Client: My target is a bacterial VOC family protein: MSTTTTPQSGEFCWNELMTPDTKKAQAFYTELLGWTSQDHDMGDMTYTMFMSGDKRMGGMFQTPKDKVDQIPPHWMSYISVEDVEETLEKAKALGADVIVPVTTVANKGRFIVITGPTGAPIAFWQCIQEDPKDESTNIY

My starting design is a 67-residue minibinder: SKLAKKLIKKFNKVLKEPPNFSYLFIAVAYHVLAIFAIIADEDDDDDDDDEIEKNFDKFLEEFKKKQ

Predicted complex (target, then binder):
């Protein structure tokens, strides 16, 4: 049984925090919002899933130690779309610059990353529907 | 409002310029890595592992060209 709403086209579907101090960030959002966390330890990277009840609110990972002075802490957002190729062509016509071209993630989905015409980075995600009852337009 | 304009002007005198764009590309690459990694970690289908790696290798090849 699905406990989450599937994002519709044009809705934000994921948010991802990059920070040099993941423990402090985790404690902050736990105290502020009541979020809980589930860690996925993948050796050289731990990915933290933020939860509100059963709903995945976003992800977090640590800024590499040698990049702390270069990359400020930030959230990256993903917007769900029907077709990233169509979205990319429209975005370019509207003055966006492409950072990551159409990139496939196996049978899960495709995404792009652009900067809008004013320079802000944003990602777009297209779910590839393998199961029509799946909540697959959400990265997680 | 005259006050709002005055406040904005005072604030702008205090601020410094934003950081350059080179860190943006690096940060985006780490987000791409993170998405591929967590999808791979949670995927139970071994057939998907080869395709995920192939897709990531393609991303890496294109990213190197931008260096």
């Amino acid at each position: 049984m699905s406990t989450t709403t599937t994002p519709q086209s044009g809705e934000f579907c994921w948010n991802e925090l990059m920070t040099p101090d993941t423990k402090k960030a985790q404690a902050f959002y736990t105290e502020l919002l009541g979020w809980t966390s589930q860690d996925h330890d993948m050796g050289d990277m731990t990915y933290t899933m933020f939860m509100s009840g059963d709903k995945r609110m976003g992800g977090m990972f640590q800024t590499p130690k040698d990049k702390v002075d270069q990359i400020p802490p930030h959230w990256m957002s993903y917007i769900s779309v029907e077709d990233v190729e169509e979205t990319l062509e429209k975005a370019k016509a509207l003055g966006a610059d492409v950072i990551v071209p159409v990139t496939t993630v196996a049978n899960k989905g495709r995404f792009i990353v652009i900067t809008g015409p004013t320079g802000a980075p944003i990602a777009f995600w297209q779910c590839i529907q393998e199961d029509p009852k799946d909540e697959s337009t959400n990265i997680y | 409002s005259k006050l709002a304009k005055k406040l904005i002007k005072k604030f702008n005198k205090v601020l410094k310029e934003p950081p350059n764009f080179s860190y943006l590309f690096i940060a985006v690459a780490y987000h791409v890595l993170a998405i591929f990694a967590i999808i791979a970690d949670e995927d139970d289908d071994d057939d998907d592992d080869d395709e995920i790696e192939k897709n990531f290798d393609k991303f890496l090849e294109e990213f190197k060209k931008k260096q």

Where do they meet?

Consultant: The binder's second helix lies across the target's strands, between M42, Y47 and F61 on one side and I99, V105 and F111 on the other. Its third helix reaches target residues V100 to A106. Every structure and outcome here is a computational prediction, with no assay behind it.

Client: The first trial is I35K+I38R+F59S. Binder I35 touches target E16 and Y78, I38 touches H40, Y47 and M49, and F59 touches V100. Does it gain or lose affinity?

Consultant: It loses a great deal of predicted affinity, and no reliable bound arrangement emerges. Three hydrophobic side chains turn charged or polar together, so none can be singled out.

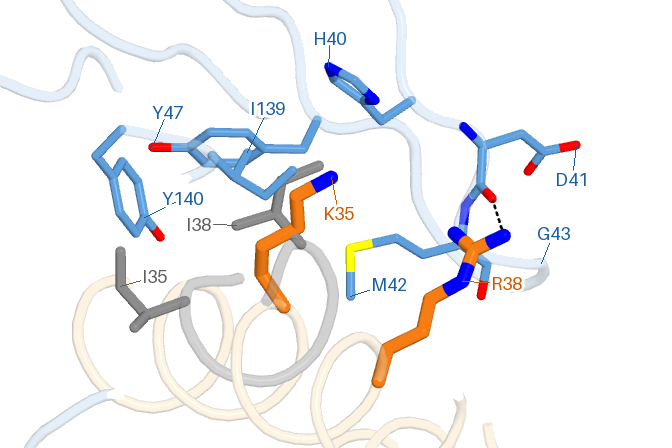
I35K and I38R near target H40, M42 and Y47, with old side chains gray, new ones orange and target residues blue. Only one of the repeated predictions is pictured each time, with dashes for its possible hydrogen bonds; a bond that most other predictions lack is treated as absent in the text.

Client: Next is I35L+F36Y, where binder F36 rests on target T103, V105 and F111. Helps, hurts or neutral?

Consultant: Neutral in the prediction, so the starting design remains the current lead. L35 shifts to target F111, W125 and I139, while Y36 keeps its partners and hydrogen-bonds to the T104 backbone. Retaining a branched chain and a ring probably preserves the fit.

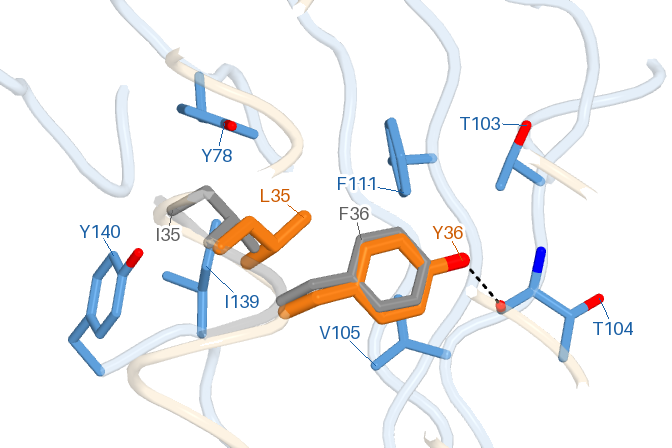
I35L and F36Y near target Y78, T104 and F111.

Client: In I38A+I39A+E42D, binder I39 touches target V105 and Y140, while E42 hydrogen-bonds to H40 and pairs with R56. Is binding preserved, improved or reduced?

Consultant: Predicted binding is preserved, and the lead stays. A38 touches target Y140, A39 touches K108, and D42 forms a salt bridge with K108. This end of the helix seems not to require bulk.

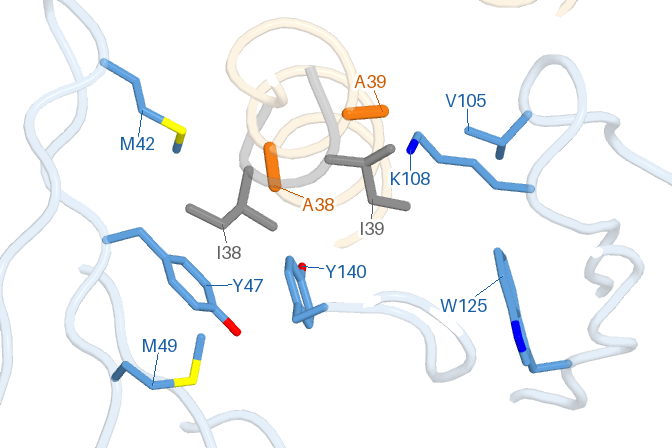
I38A and I39A near target Y47, V105, K108 and Y140.

Client: Take Y30M+V32A+A34N. Binder Y30 lies on target M18, F61 and P64, V32 on F111, and A34 on M45, Y47 and F61. Which way does affinity move?

Consultant: Upward in the model, making this the current lead. M30 and A32 keep their partners, and N34 hydrogen-bonds to target E16. Flexible methionine may settle better than tyrosine, but the three substitutions share the credit.

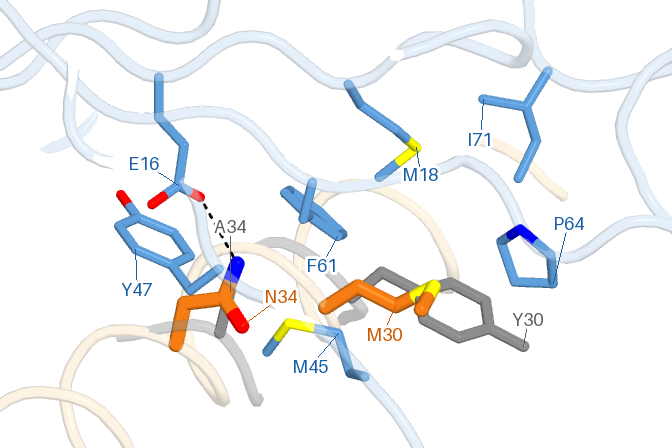
A34N and Y30M near target E16, M18, Y47 and F61.

Client: Does I26L+F59N hurt binding? Binder I26 touches target K67 and I71, and F59 covers V100 and T103.

Consultant: Yes, severely in the prediction, with no dependable placement on the target. Both variants that make position 59 polar fare badly, suggesting the ring's hydrophobic cover matters, though neither isolates it.

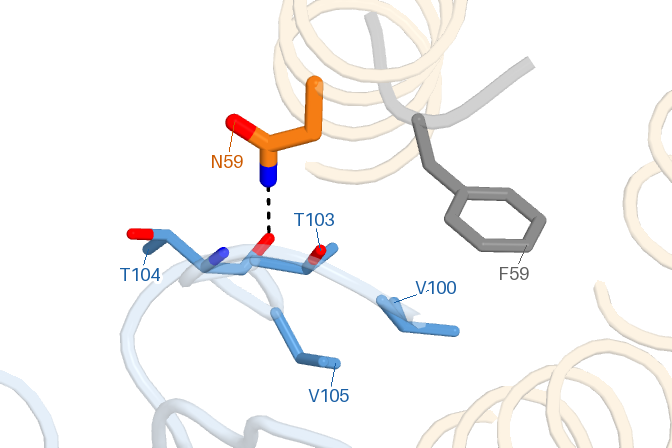
F59N near target V100 and T103.

Client: For I8V+I38E+D41E, binder I8, I38 and D41 all touch target M42. I8 also meets M45, and I38 meets Y47 and M49. Gain or loss?

Consultant: A large predicted loss. V8 stays in contact, but E38 and E41 only graze the target, and binder N34 loses its hydrogen bond to target E16. A poorly partnered charge at 38 may be costly in this setting.

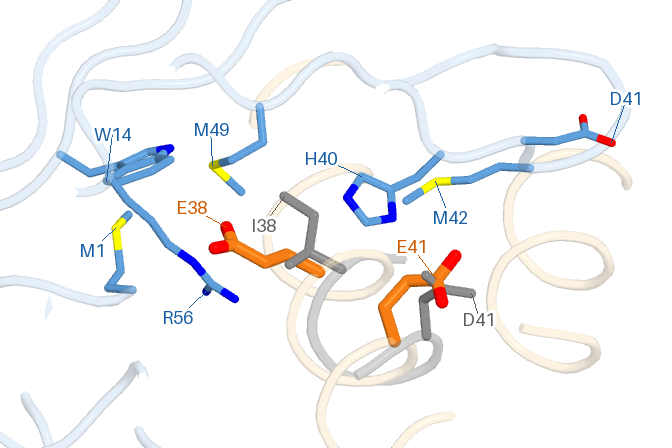
I38E and D41E near target H40, M42 and M49.

Client: Rate V28I+D41E+D48E. Binder V28 sits on target I99 and V113, D41 touches M42, and D48 pairs with K108.

Consultant: Computed as neutral, so it isn't kept. I28 also reaches target P121, E41 stays on M42, and E48 keeps the salt bridge while hydrogen-bonding to N107. Each side chain apparently has room for an extra carbon.

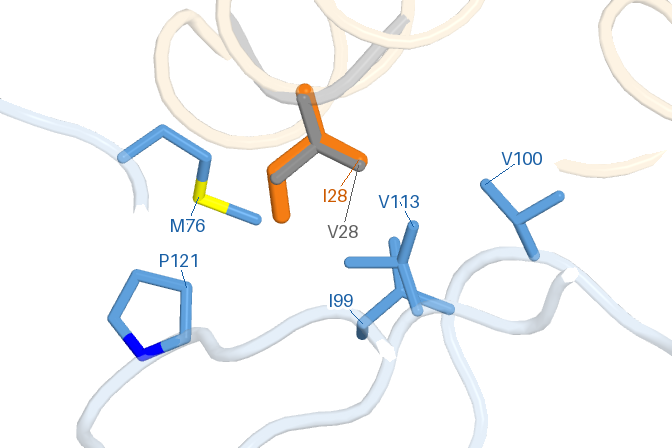
V28I near target I99, V113 and P121.

Client: Now Y23P+A27M+D41E, where binder Y23 touches target Q70 and I71, A27 only I71, and D41 M42. Preserved, improved or reduced?

Consultant: Predicted binding improves, and this becomes the current lead. P23 retains target Q70, E41 retains M42, and M27 spans I71, H74 and P121. Methionine plausibly fills space that alanine leaves empty, though proline may also suit the helix's start.

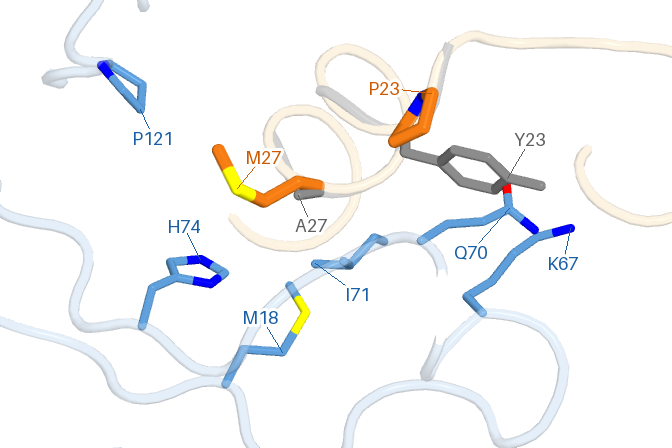
A27M and Y23P near target Q70, I71, H74 and P121.

Client: Where does P23L+I38L+E42F take affinity? Binder P23 touches target Q70, I38 touches Y47, and E42 pairs with R56.

Consultant: It stays put in the model, as does the lead. L23 keeps target Q70, L38 adds Y140, and F42 lies against H40 and M49. The new packing may offset the lost salt bridge.

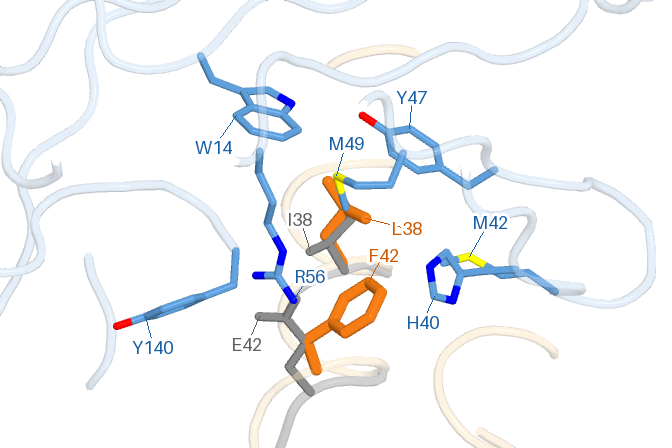
I38L and E42F near target H40, Y47, M49 and R56.

Client: Does K5R+P23L+N55K hurt? Binder K5 touches target M42 and G43, P23 touches Q70, and N55 touches T104 and V105 while hydrogen-bonding to the A106 backbone.

Consultant: Yes, predicted binding falls sharply. R5 gains a salt bridge with target D41, but K55 retains only T104. With L23 tolerated in the previous trial, I suspect the lost backbone hydrogen bond, without ruling out R5.

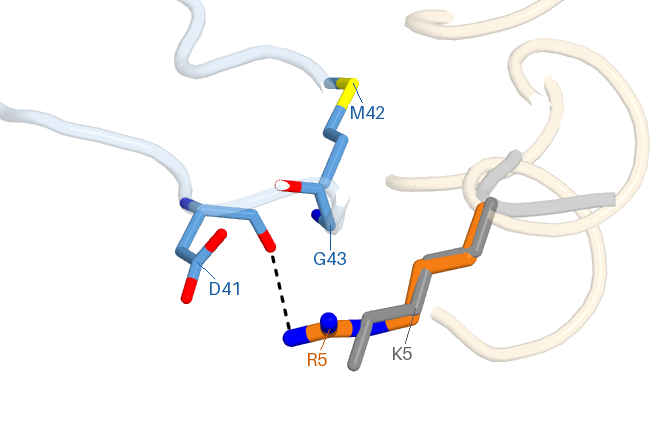
K5R near target D41, M42 and G43.

Client: In M27I+F36V+E51D, binder M27 spans target I71, H74 and P121, F36 covers T103, V105 and F111, and E51 touches A106. Gain or loss?

Consultant: A steep loss of modelled affinity. I27 no longer reaches target P121, V36 keeps only F111, and D51 has no lasting contact. Shorter reach in three places is the likely cost.

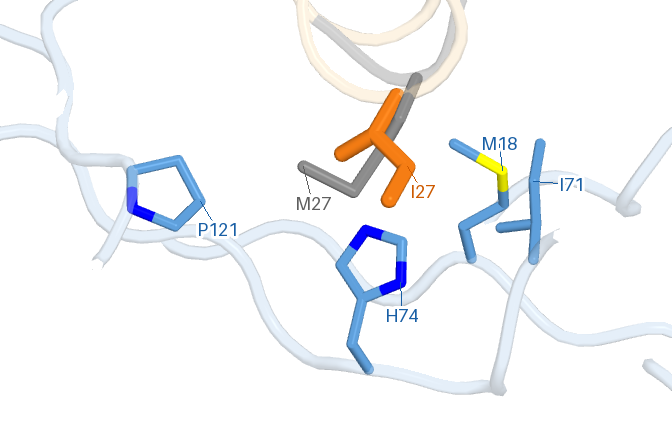
M27I near target I71, H74 and P121.

Client: How does K9L+M30I rate? Binder K9 brushes target D44, and M30 lies on M18, F61 and P64.

Consultant: It hurts predicted binding. Both new residues keep the same partners, so their contacts don't explain it. Binder H31 and N34 lose hydrogen bonds to target Y78 and E16, respectively, perhaps because branched isoleucine nudges the helix.

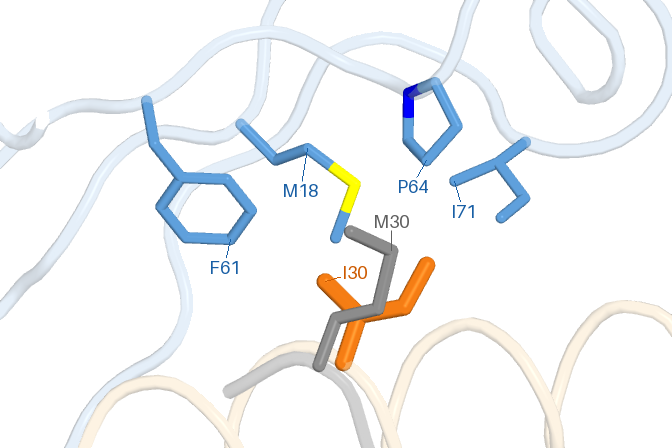
M30I near target M18, F61 and P64.

Client: With N34D+F36M, binder N34 starts out hydrogen-bonded to target E16, and F36 covers T103, V105 and F111. Is binding preserved, improved or reduced?

Consultant: Greatly reduced, by prediction. D34 touches target M45, Y47 and F61 but leaves E16, and M36 loses T103. Repulsion between the two acids and loss of the ring could both contribute.

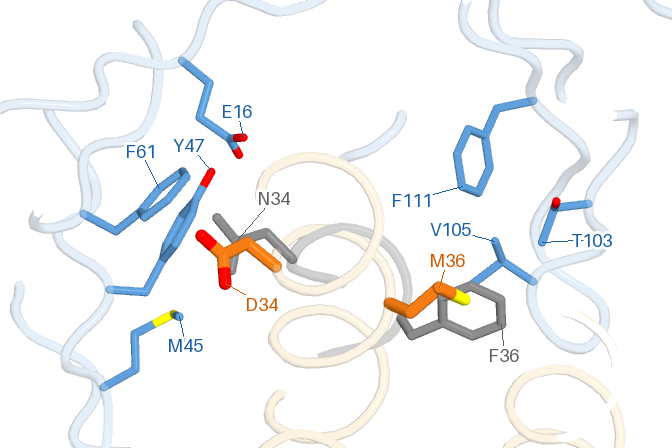
N34D and F36M near target E16, F61, T103 and F111.

Client: N34L+F36L+A37N changes those positions too, plus binder A37, which touches target M42. Which direction does affinity go?

Consultant: Far downward in the model, which finds no convincing complex. Larger residues at 34 and 37 may crowd the interface, and position 36 again lacks a ring.

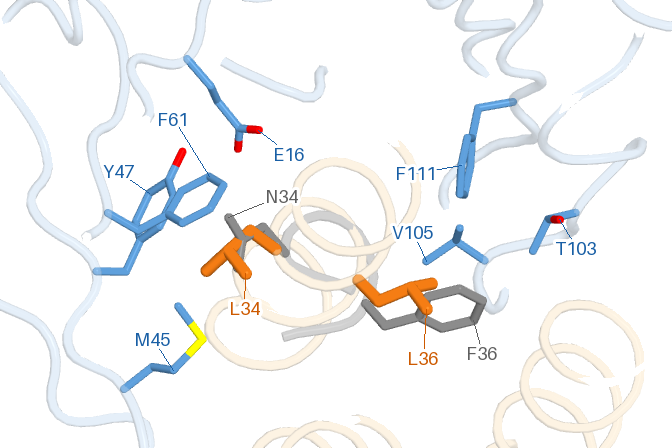
N34L and F36L near target E16, Y47, V105 and F111.

Client: Does N34A+I38E hurt? Binder N34 contacts target E16, Y47 and F61, and I38 touches Y47.

Consultant: No, it helps predicted binding and becomes the current lead. The restored A34 sits against target Y47 and F61, its backbone hydrogen-bonding to Y140. E38 hydrogen-bonds to H40 and touches Y47, M49 and Y140. I38E also appears in a much poorer variant that keeps N34, so alanine may let the glutamate settle, although other positions differ too.

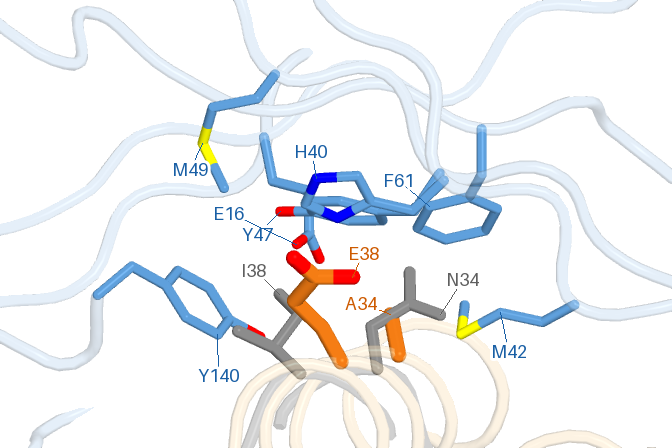
N34A and I38E near target E16, H40, Y47 and Y140.

Client: For F36E+E51P, binder F36 still covers target T103, V105 and F111, and E51 touches A106. Gain or loss?

Consultant: A heavy predicted loss, with no trustworthy bound structure. Glutamate brings charge to a largely hydrophobic patch, and proline may distort the third helix. Either could be responsible.

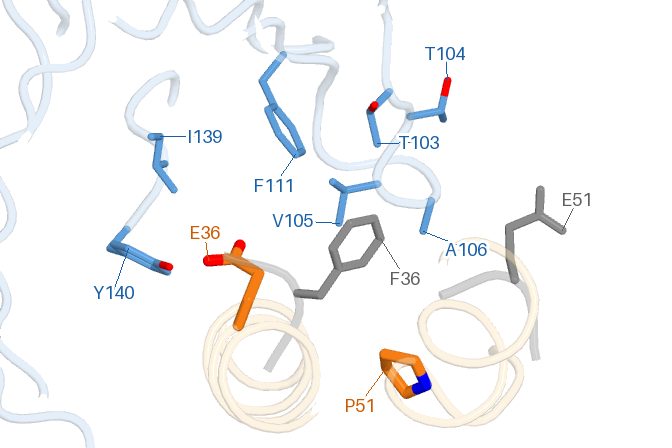
F36E and E51P, laid onto the earlier design's pose, near target V105, A106 and F111.

Client: Rate I8V+N12F+D47E. Binder I8 touches target M42, D44 and M45, N12 skims D44, and D47 has no stable partner.

Consultant: Neutral by computation, so the lead stands. V8 keeps its partners, F12 rests on target D44, and E47 stays unpartnered. These peripheral positions seem forgiving.

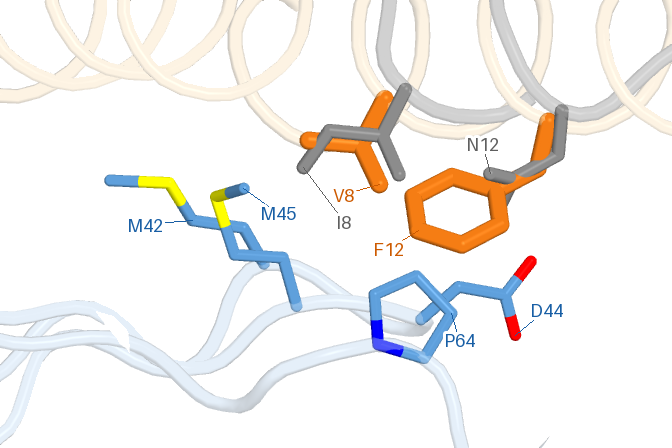
I8V and N12F near target M42, D44 and M45.

Client: Which design is best overall?

Consultant: The one carrying Y23P+A27M+Y30M+V32A+I38E+D41E, with position 34 back at alanine. Its predicted binding is far better than the starting design's, and its interface is modelled with confidence: SKLAKKLIKKFNKVLKEPPNFSPLFIMVAMHALAIFAEIAEEDDDDDDDDEIEKNFDKFLEEFKKKQ

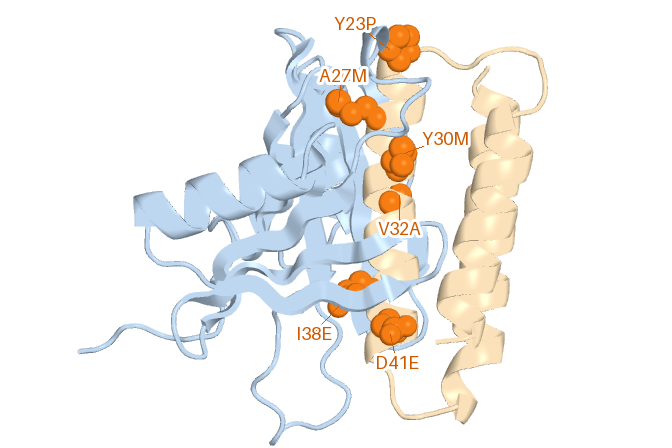
The whole final complex, with the target pale blue, the binder pale orange and side chains that differ from the start as orange spheres.

Client: What does this target want from a binder?

Consultant: The predictions favor a mostly hydrophobic helix face with a few well-placed polar groups, though grouped substitutions make each preference an inference. In the binder, they favor methionine at 27 reaching target I71, H74 and P121, and methionine at 30 against M18, F61 and P64. Position 34 suits a small, uncharged residue, 28 and 35 suit branched hydrophobic ones, and 36 suits an aromatic ring over target V105 and F111.

Binder H31, never varied, hydrogen-bonds to target E16 and H74. Glutamate at 38 is favored alongside A34, where it can reach target H40. On the third helix, the predictions favor keeping N55 by the target's A106 backbone and F59 over V100.

They disfavor variants that remove the ring at 36 or 59, put isoleucine at 27 or 30, or put aspartate or leucine at 34. Binder positions 8, 12, 39 and 42 appear to leave more freedom.